Target, a transcriptional repressor from Gimesia: MIRRNRSYLEEFAIRIREHNLFKATRERLLIVRHIHEQYRQRESFTGVDVAESIKVATPRRVSLSTVYRTLRCLVEVELLDRLEQEPSSQSDPPLILYCLPVAWRD

Starting antibody Fv: VH: QVQLQESGPGLVKPSQTLSLTCSFSGFSLSTSSVTIGWIRQPSGKGLEWLAHIFYRFVKHYNPSLKSRLTISKDTSKNQVSLKITSVTAADTAVYFCAHGKGHPTRFQYWGQGTLVTVSS VL: DIQMTQSTSSLSASVGDRVTITCRASQSIGIWLNWYQQKPGKAVKLLIYYAKKLHSGVPSRFSGSGSGTDYTLTISSLQQEDFATYFCQQDLTYTPTFGQGTKLEIK

The predicted pose of the binder on its target:
């Protein structure tokens, strides 16, 4: 059985093309690499976590809107699982957590 | 400005339940990125993380103490509580609450701590 | 779980010295290391997160480095107000652990 013969980054580039999404820009590929390198061992994380930590990981400016668009693309192409925690009351905002699919964790 | 204040009983007898409250101002528990954690320090010793609650209801506990710990929050009072059951002398420590924004385990603002002594 | 070790429990230095405090993780933790300062009678302060990022308001004489399992906190020119105990903490997992602390005494 052939397991993965492509990197996480390569798989992203292929899948976004297959889904007719915008092409993977340099900034989006930096974000995808950062998520795989730093978040694949984490139980879950938020978009805020990614947006803040990417600033440490790269000297290049990466806009906040590009981070959130990339997260949505990763979910759509099934390279990121999106979880929504049920609020404790109806006035609470929903919590959005992400994790990598099991196949992409170490 | 973010401020945290612990309150607790000061003295607790062995086998009883220790109850602590963290009261805070300068932020609201309803924000999705806010974390409140509890950390303790026995006299002259290091820091031991006990529990945290982040967002409204995601909770984690120190695995070695999990069966004895309960963390809860009251958003209407802007408070978070910690209970530790079946206390012993080993639970004597200064107890801190701490606040994190943007990350569940990065504690940016700490209270001054409250001493709890477990003694007969 | 992930054990954090600060092998030096205390060290002494003079104002103006360069001081290095070390911390080792029992497994690779990447960028997920924080440094804290505790002074007697004062609230604990976050100094550094993501292994090397200075928290707001922290003087530039503080720096963090390391990756994998070995991390250091450096004070490039020790000041009188830097007398404190310094703790490392991993936050790779949602069950964080602290090193034992290194007490810095100024001669």

The site comprised helical target residues Q38, D49, E52, S53 and V56, and loop residues Y39, Q41, R42, E43, T46, Q85, D92, P93, P94, L95 and L97. Binder residues are prefixed VH or VL and numbered sequentially along each chain; unprefixed residues belong to the target. All structures and outcomes were computed rather than measured, and real binding may differ. The starting Fv, the first running best, could not be placed reliably on the target.

## Design 1: VL L92N

Engineered into the running best, the VL L92N mutation was predicted to loosen binding to the target. It replaced a hydrophobic CDR-L3 side chain with a polar amide. Neither version had a reliable binding mode, so contacts could not explain the decline, and leucine was retained.

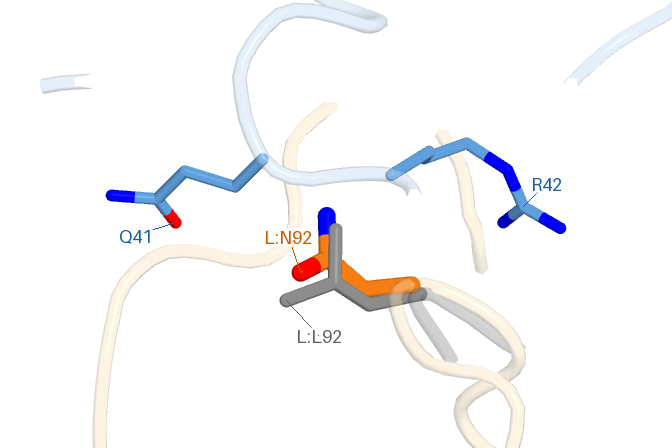
VL L92N is shown near target Q41 and R42, with the old side chain in gray, the new one in orange and target residues in blue. In every panel, a dashed line is a polar contact in that particular model; some don't hold up in repeat predictions, and the text doesn't count them.

## Design 2: VH R56N and VL W32V

Judged against the running best, VH R56N with VL W32V conferred diminished predicted binding. The pair removed a positive charge from CDR-H2 and a large aromatic surface from CDR-L1. The complex remained poorly defined, and the loss could not be assigned to either mutation. Neither was kept.

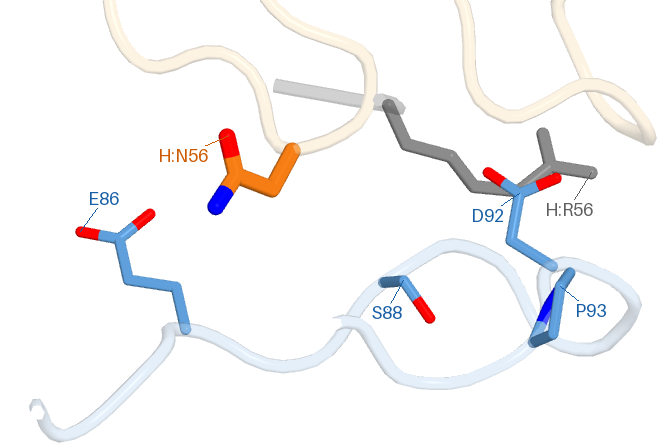
VH R56N is shown with target E86, S88, D92 and P93.

## Design 3: VH S33G

Relative to the running best, VH S33G was predicted to be roughly neutral for binding. With this CDR-H1 side chain removed, the Fv could be placed on the target, but the glycine only grazed L95. The starting Fv remained the running best.

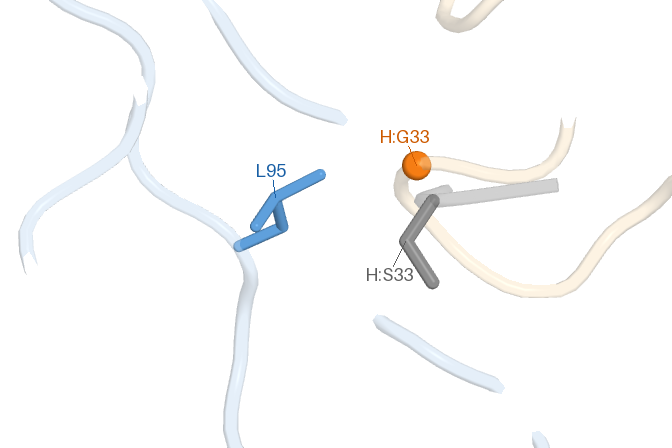
VH S33G is shown near target L95, with the old binder superposed on the new pose.

## Design 4: VH V58H and VL Y50G

With VH V58H and VL Y50G present, the binder's hold on the target was expected to loosen. CDR-H2 gained a polar ring while CDR-L2 lost an aromatic one. No dependable interface was available before or after to separate their effects, and both were dropped.

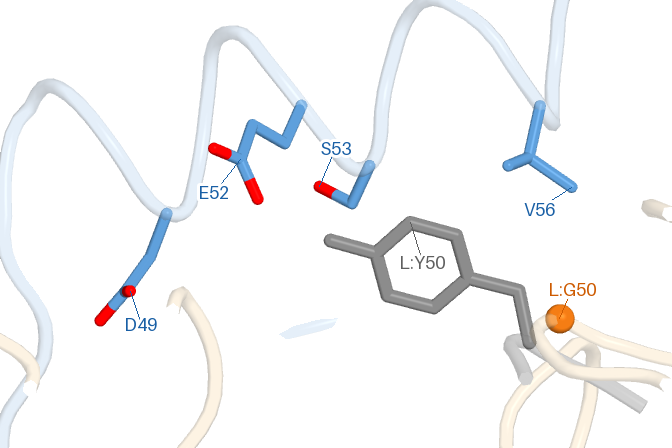
VL Y50G is shown with target D49, E52, S53 and V56.

## Design 5: VH S33G and VH R56P

Versus the running best, the variant carrying VH S33G and VH R56P was predicted to be much the stronger binder. In a now well-defined complex, VH P56 in CDR-H2 rested against D92, P93 and L95, while VH G33 again only brushed L95.

Because the glycine alone had been neutral, the gain pointed to the proline, although it may have depended on having both. A compact, rigid ring plausibly suited the nonpolar P93 and L95 side chains and restrained the binder loop. This design became the running best.

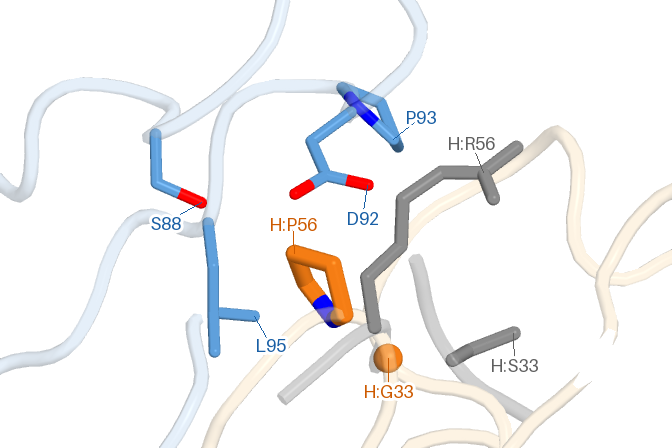
VH R56P and VH S33G are shown with target S88, D92, P93 and L95.

## Design 6: VH G33P and VL Y94F

Introduced together into the running best, VH G33P and VL Y94F greatly loosened modelled binding. VH P33 made fuller contact with L95, but neighbouring VH S32 lost its packing against P93. In CDR-L3, VL Y94 had hydrogen-bonded to S44, including its backbone, whereas phenylalanine, lacking the hydroxyl, leaned on E43. Either mutation could have been responsible, and neither was retained.

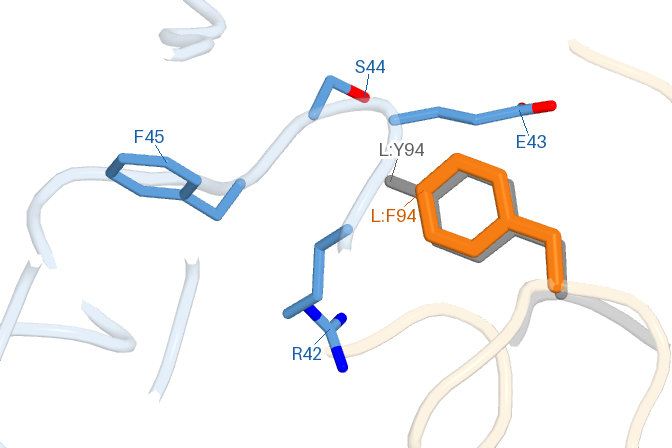
VL Y94F is shown with target R42, E43, S44 and F45.

## Design 7: VL S28F and VL Y50L

Compared with the running best, VL S28F with VL Y50L conferred sharply diminished predicted binding. VL S28 had only skimmed Q41, whereas VL Y50 had hydrogen-bonded to D49 and lain against E52, S53 and V56. The variant had no reliable placement. Losing the tyrosine's fit along the helix was a plausible cause, although the added bulk in CDR-L1 could not be excluded. Both mutations were discarded.

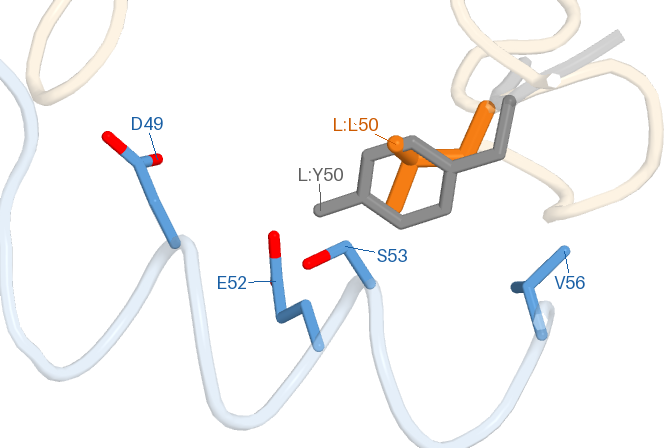
VL Y50L is shown with target D49, E52, S53 and V56.

## Design 8: VL Y49R

VL Y49R was computed to be about neutral for binding, relative to the running best. The framework tyrosine had packed against and hydrogen-bonded to E52, and arginine substituted a salt bridge. Meanwhile, VH R106 switched its salt bridge from E52 to D49, and VH F57 lost its packing against L95. These exchanges apparently balanced, and the tyrosine stayed.

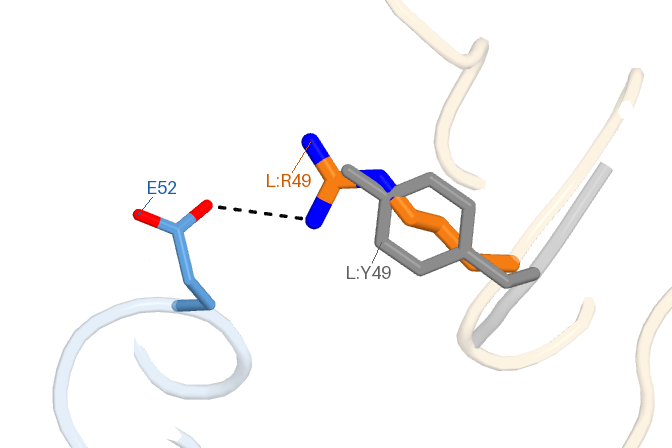
VL Y49R is shown with target E52.

## Design 9: VH V58K and VL Y50K

When VH V58K and VL Y50K were present, the binder's hold was predicted to loosen greatly. VH V58 had made only marginal contact with L95, while VL Y50 had engaged D49, E52, S53 and V56. The variant could no longer be positioned with confidence. Lysine might complement the acidic residues, but it lacks tyrosine's flat packing surface. Neither mutation was tested alone, and neither was kept.

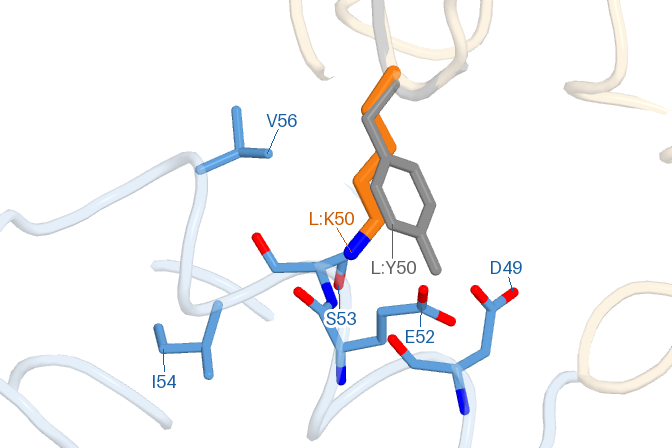
VL Y50K is shown with target D49, E52, S53, I54 and V56, with the variant superposed on the earlier design's pose.

## Design 10: VH H103G

Versus the running best, the VH H103G variant was modelled as a far weaker binder. The CDR-H3 histidine had hydrogen-bonded to R42 and packed against both R42 and D49; glycine scarcely reached D49. Packing was also lost between VH S32 and P93, and between VH F57 and both Q85 and L95.

VL D91 gained a salt bridge and a backbone hydrogen bond to R42, which did not compensate. The histidine, which was retained, probably both filled space and steadied the wider interface.

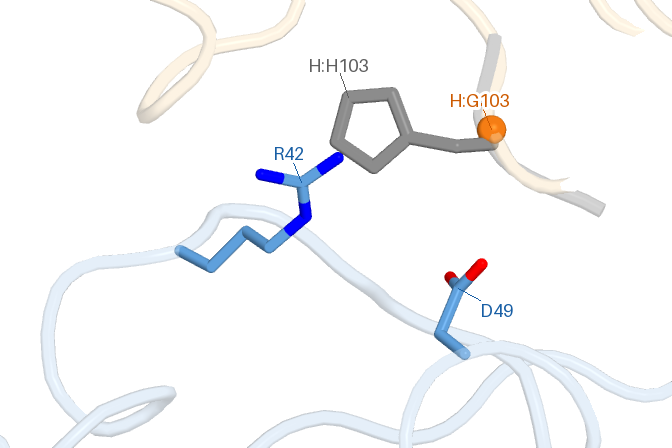
VH H103G is shown with target R42 and D49.

## Design 11: VH S30A

Engineered into the running best, the VH S30A mutation approximately preserved predicted binding. Serine and alanine alike made only glancing contact with P93. Packing of VH F57 against L95 and the salt bridge from VH K73 to D92 both disappeared, suggesting that neither was essential. The running best was unchanged.

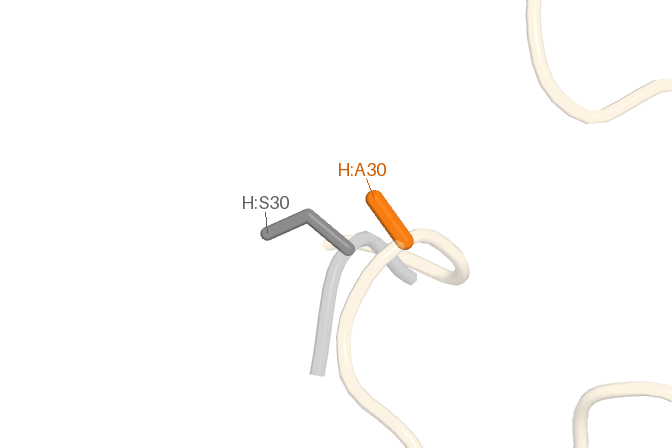
VH S30A is shown with no target residue close enough to be drawn.

## Design 12: VH P56D

Judged against the running best, VH P56D conferred severely diminished binding in the prediction. Proline had nestled against D92, P93 and L95, whereas aspartate left the complex without a dependable arrangement. Repulsion from D92 may have compounded the loss of the ring's packing and rigidity. Proline was kept.

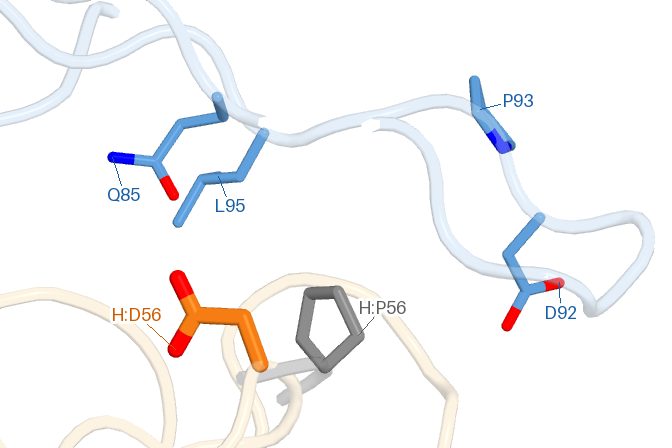
VH P56D is shown with target Q85, D92, P93 and L95.

## Design 13: VH S32M

Relative to the running best, VH S32M was predicted to be highly detrimental to binding. The CDR-H1 serine had fitted against P93 and L95 and hydrogen-bonded to the P94 backbone. Methionine kept only the L95 contact.

Packing was also lost from VH F54 to L95, VH Y55 to P93 and VH P56 to D92. The longer side chain probably pushed the target loop away from CDR-H2, and it was not adopted.

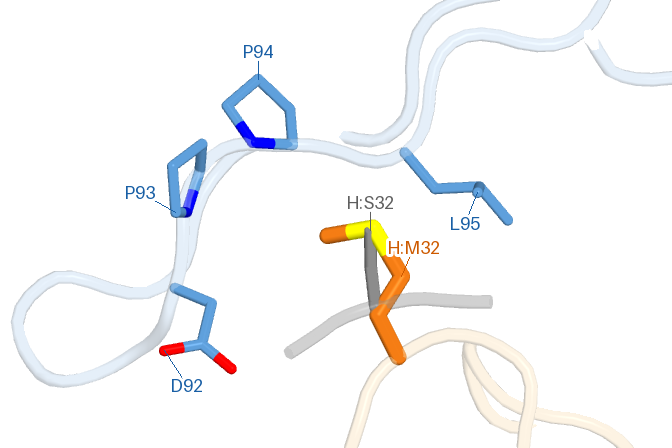
VH S32M is shown with target D92, P93, P94 and L95.

## Design 14: VL Q27Y

With VL Q27Y in place, the binder's hold on the target was expected to loosen. The CDR-L1 glutamine had barely reached Q41, while tyrosine both packed against it and formed a hydrogen bond. These added contacts did not explain the decline, and glutamine was retained.

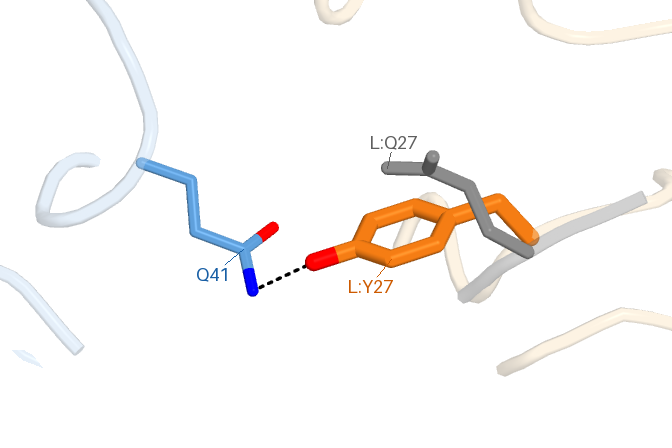
VL Q27Y is shown with target Q41.

## Design 15: VH P56Y

Versus the running best, the VH P56Y variant was computed to be much the weaker binder. Tyrosine made no persistent target contact in place of proline's packing against D92, P93 and L95. VH S32 and VH Y55 lost their packing against P93, as did VH F57 against L95, although the VL D91 backbone gained a hydrogen bond to R42. The larger ring apparently could not use the space that proline occupied, so proline stayed.

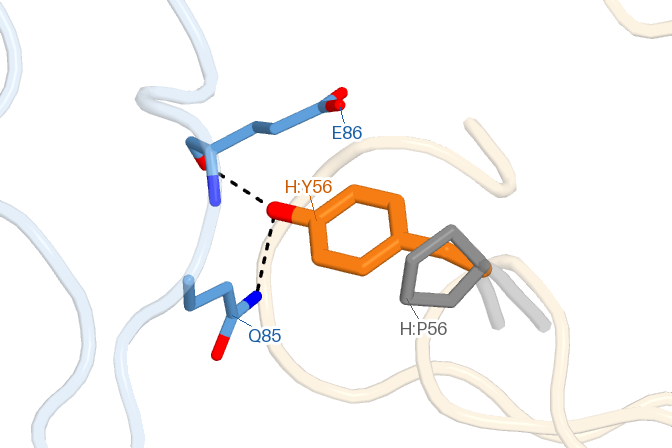
VH P56Y is shown with target Q85 and E86, with the old binder superposed on the new pose.

## Design 16: VL Y94D

Engineered into the running best, the VL Y94D mutation was predicted to tighten binding to the target. Tyrosine's hydrogen bonds to S44 gave way to packing and a salt bridge with R42, plus a hydrogen bond to the E43 backbone. Further hydrogen bonds formed from VH H60 to E43, VH H103 to D49 and VH T105 to R42.

The aspartate did sit near the like-charged E43. In addition, VL I31 lost its contacts with Q38, and VL W32 lost its hydrogen bond to the Q38 backbone. The polar network around R42 apparently outweighed these costs, and the mutation was carried forward.

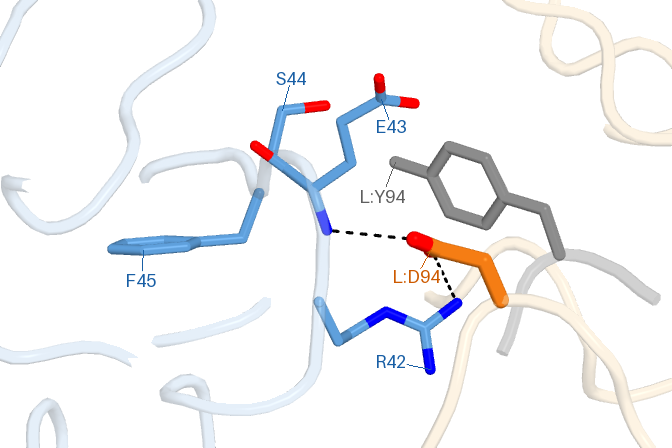
VL Y94D is shown with target R42, E43, S44 and F45.

## Overall result and target preferences

The best design combined VH S33G, VH R56P and VL Y94D. It had a confidently modelled interface and was predicted to bind far better than the starting Fv.

Final sequence: VH: QVQLQESGPGLVKPSQTLSLTCSFSGFSLSTSGVTIGWIRQPSGKGLEWLAHIFYPFVKHYNPSLKSRLTISKDTSKNQVSLKITSVTAADTAVYFCAHGKGHPTRFQYWGQGTLVTVSS VL: DIQMTQSTSSLSASVGDRVTITCRASQSIGIWLNWYQQKPGKAVKLLIYYAKKLHSGVPSRFSGSGSGTDYTLTISSLQQEDFATYFCQQDLTDTPTFGQGTKLEIK

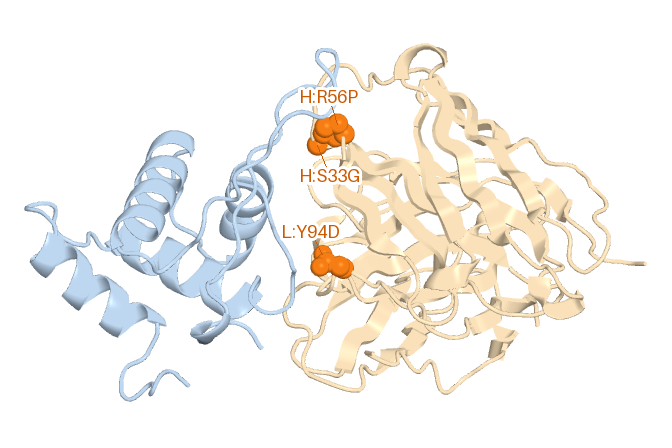
The final complex is shown with the target in pale blue, the binder in pale orange and side chains that differ from the start as orange spheres.

At the target loop from D92 to L95, the predictions favored compact residues: proline at VH 56 and a small hydrogen-bonding serine at VH 32, accompanied by VH G33. Aromatic residues surrounded them, with VH F54 against T46 and L95, VH Y55 against P93 and VH F57 against Q85.

Around R42, they favored polar partners: an acidic side chain at VL 94 and a histidine at VH 103 that also reached D49. VH T105 and the backbone of VL 91 to 93 supplied further hydrogen bonds. Toward the helices, the best design kept aromatic rings, with VL W32 against Q38, Y39 and S53, and VL Y50 against S53 and V56, although these positions were mutated only alongside others.

The predictions disfavored charge or bulk at VH 56, a long side chain at VH 32, removal of the VH 103 side chain and every pair of mutations that replaced VL Y50. Added contacts alone, as with VL Q27Y, did not ensure better predicted binding.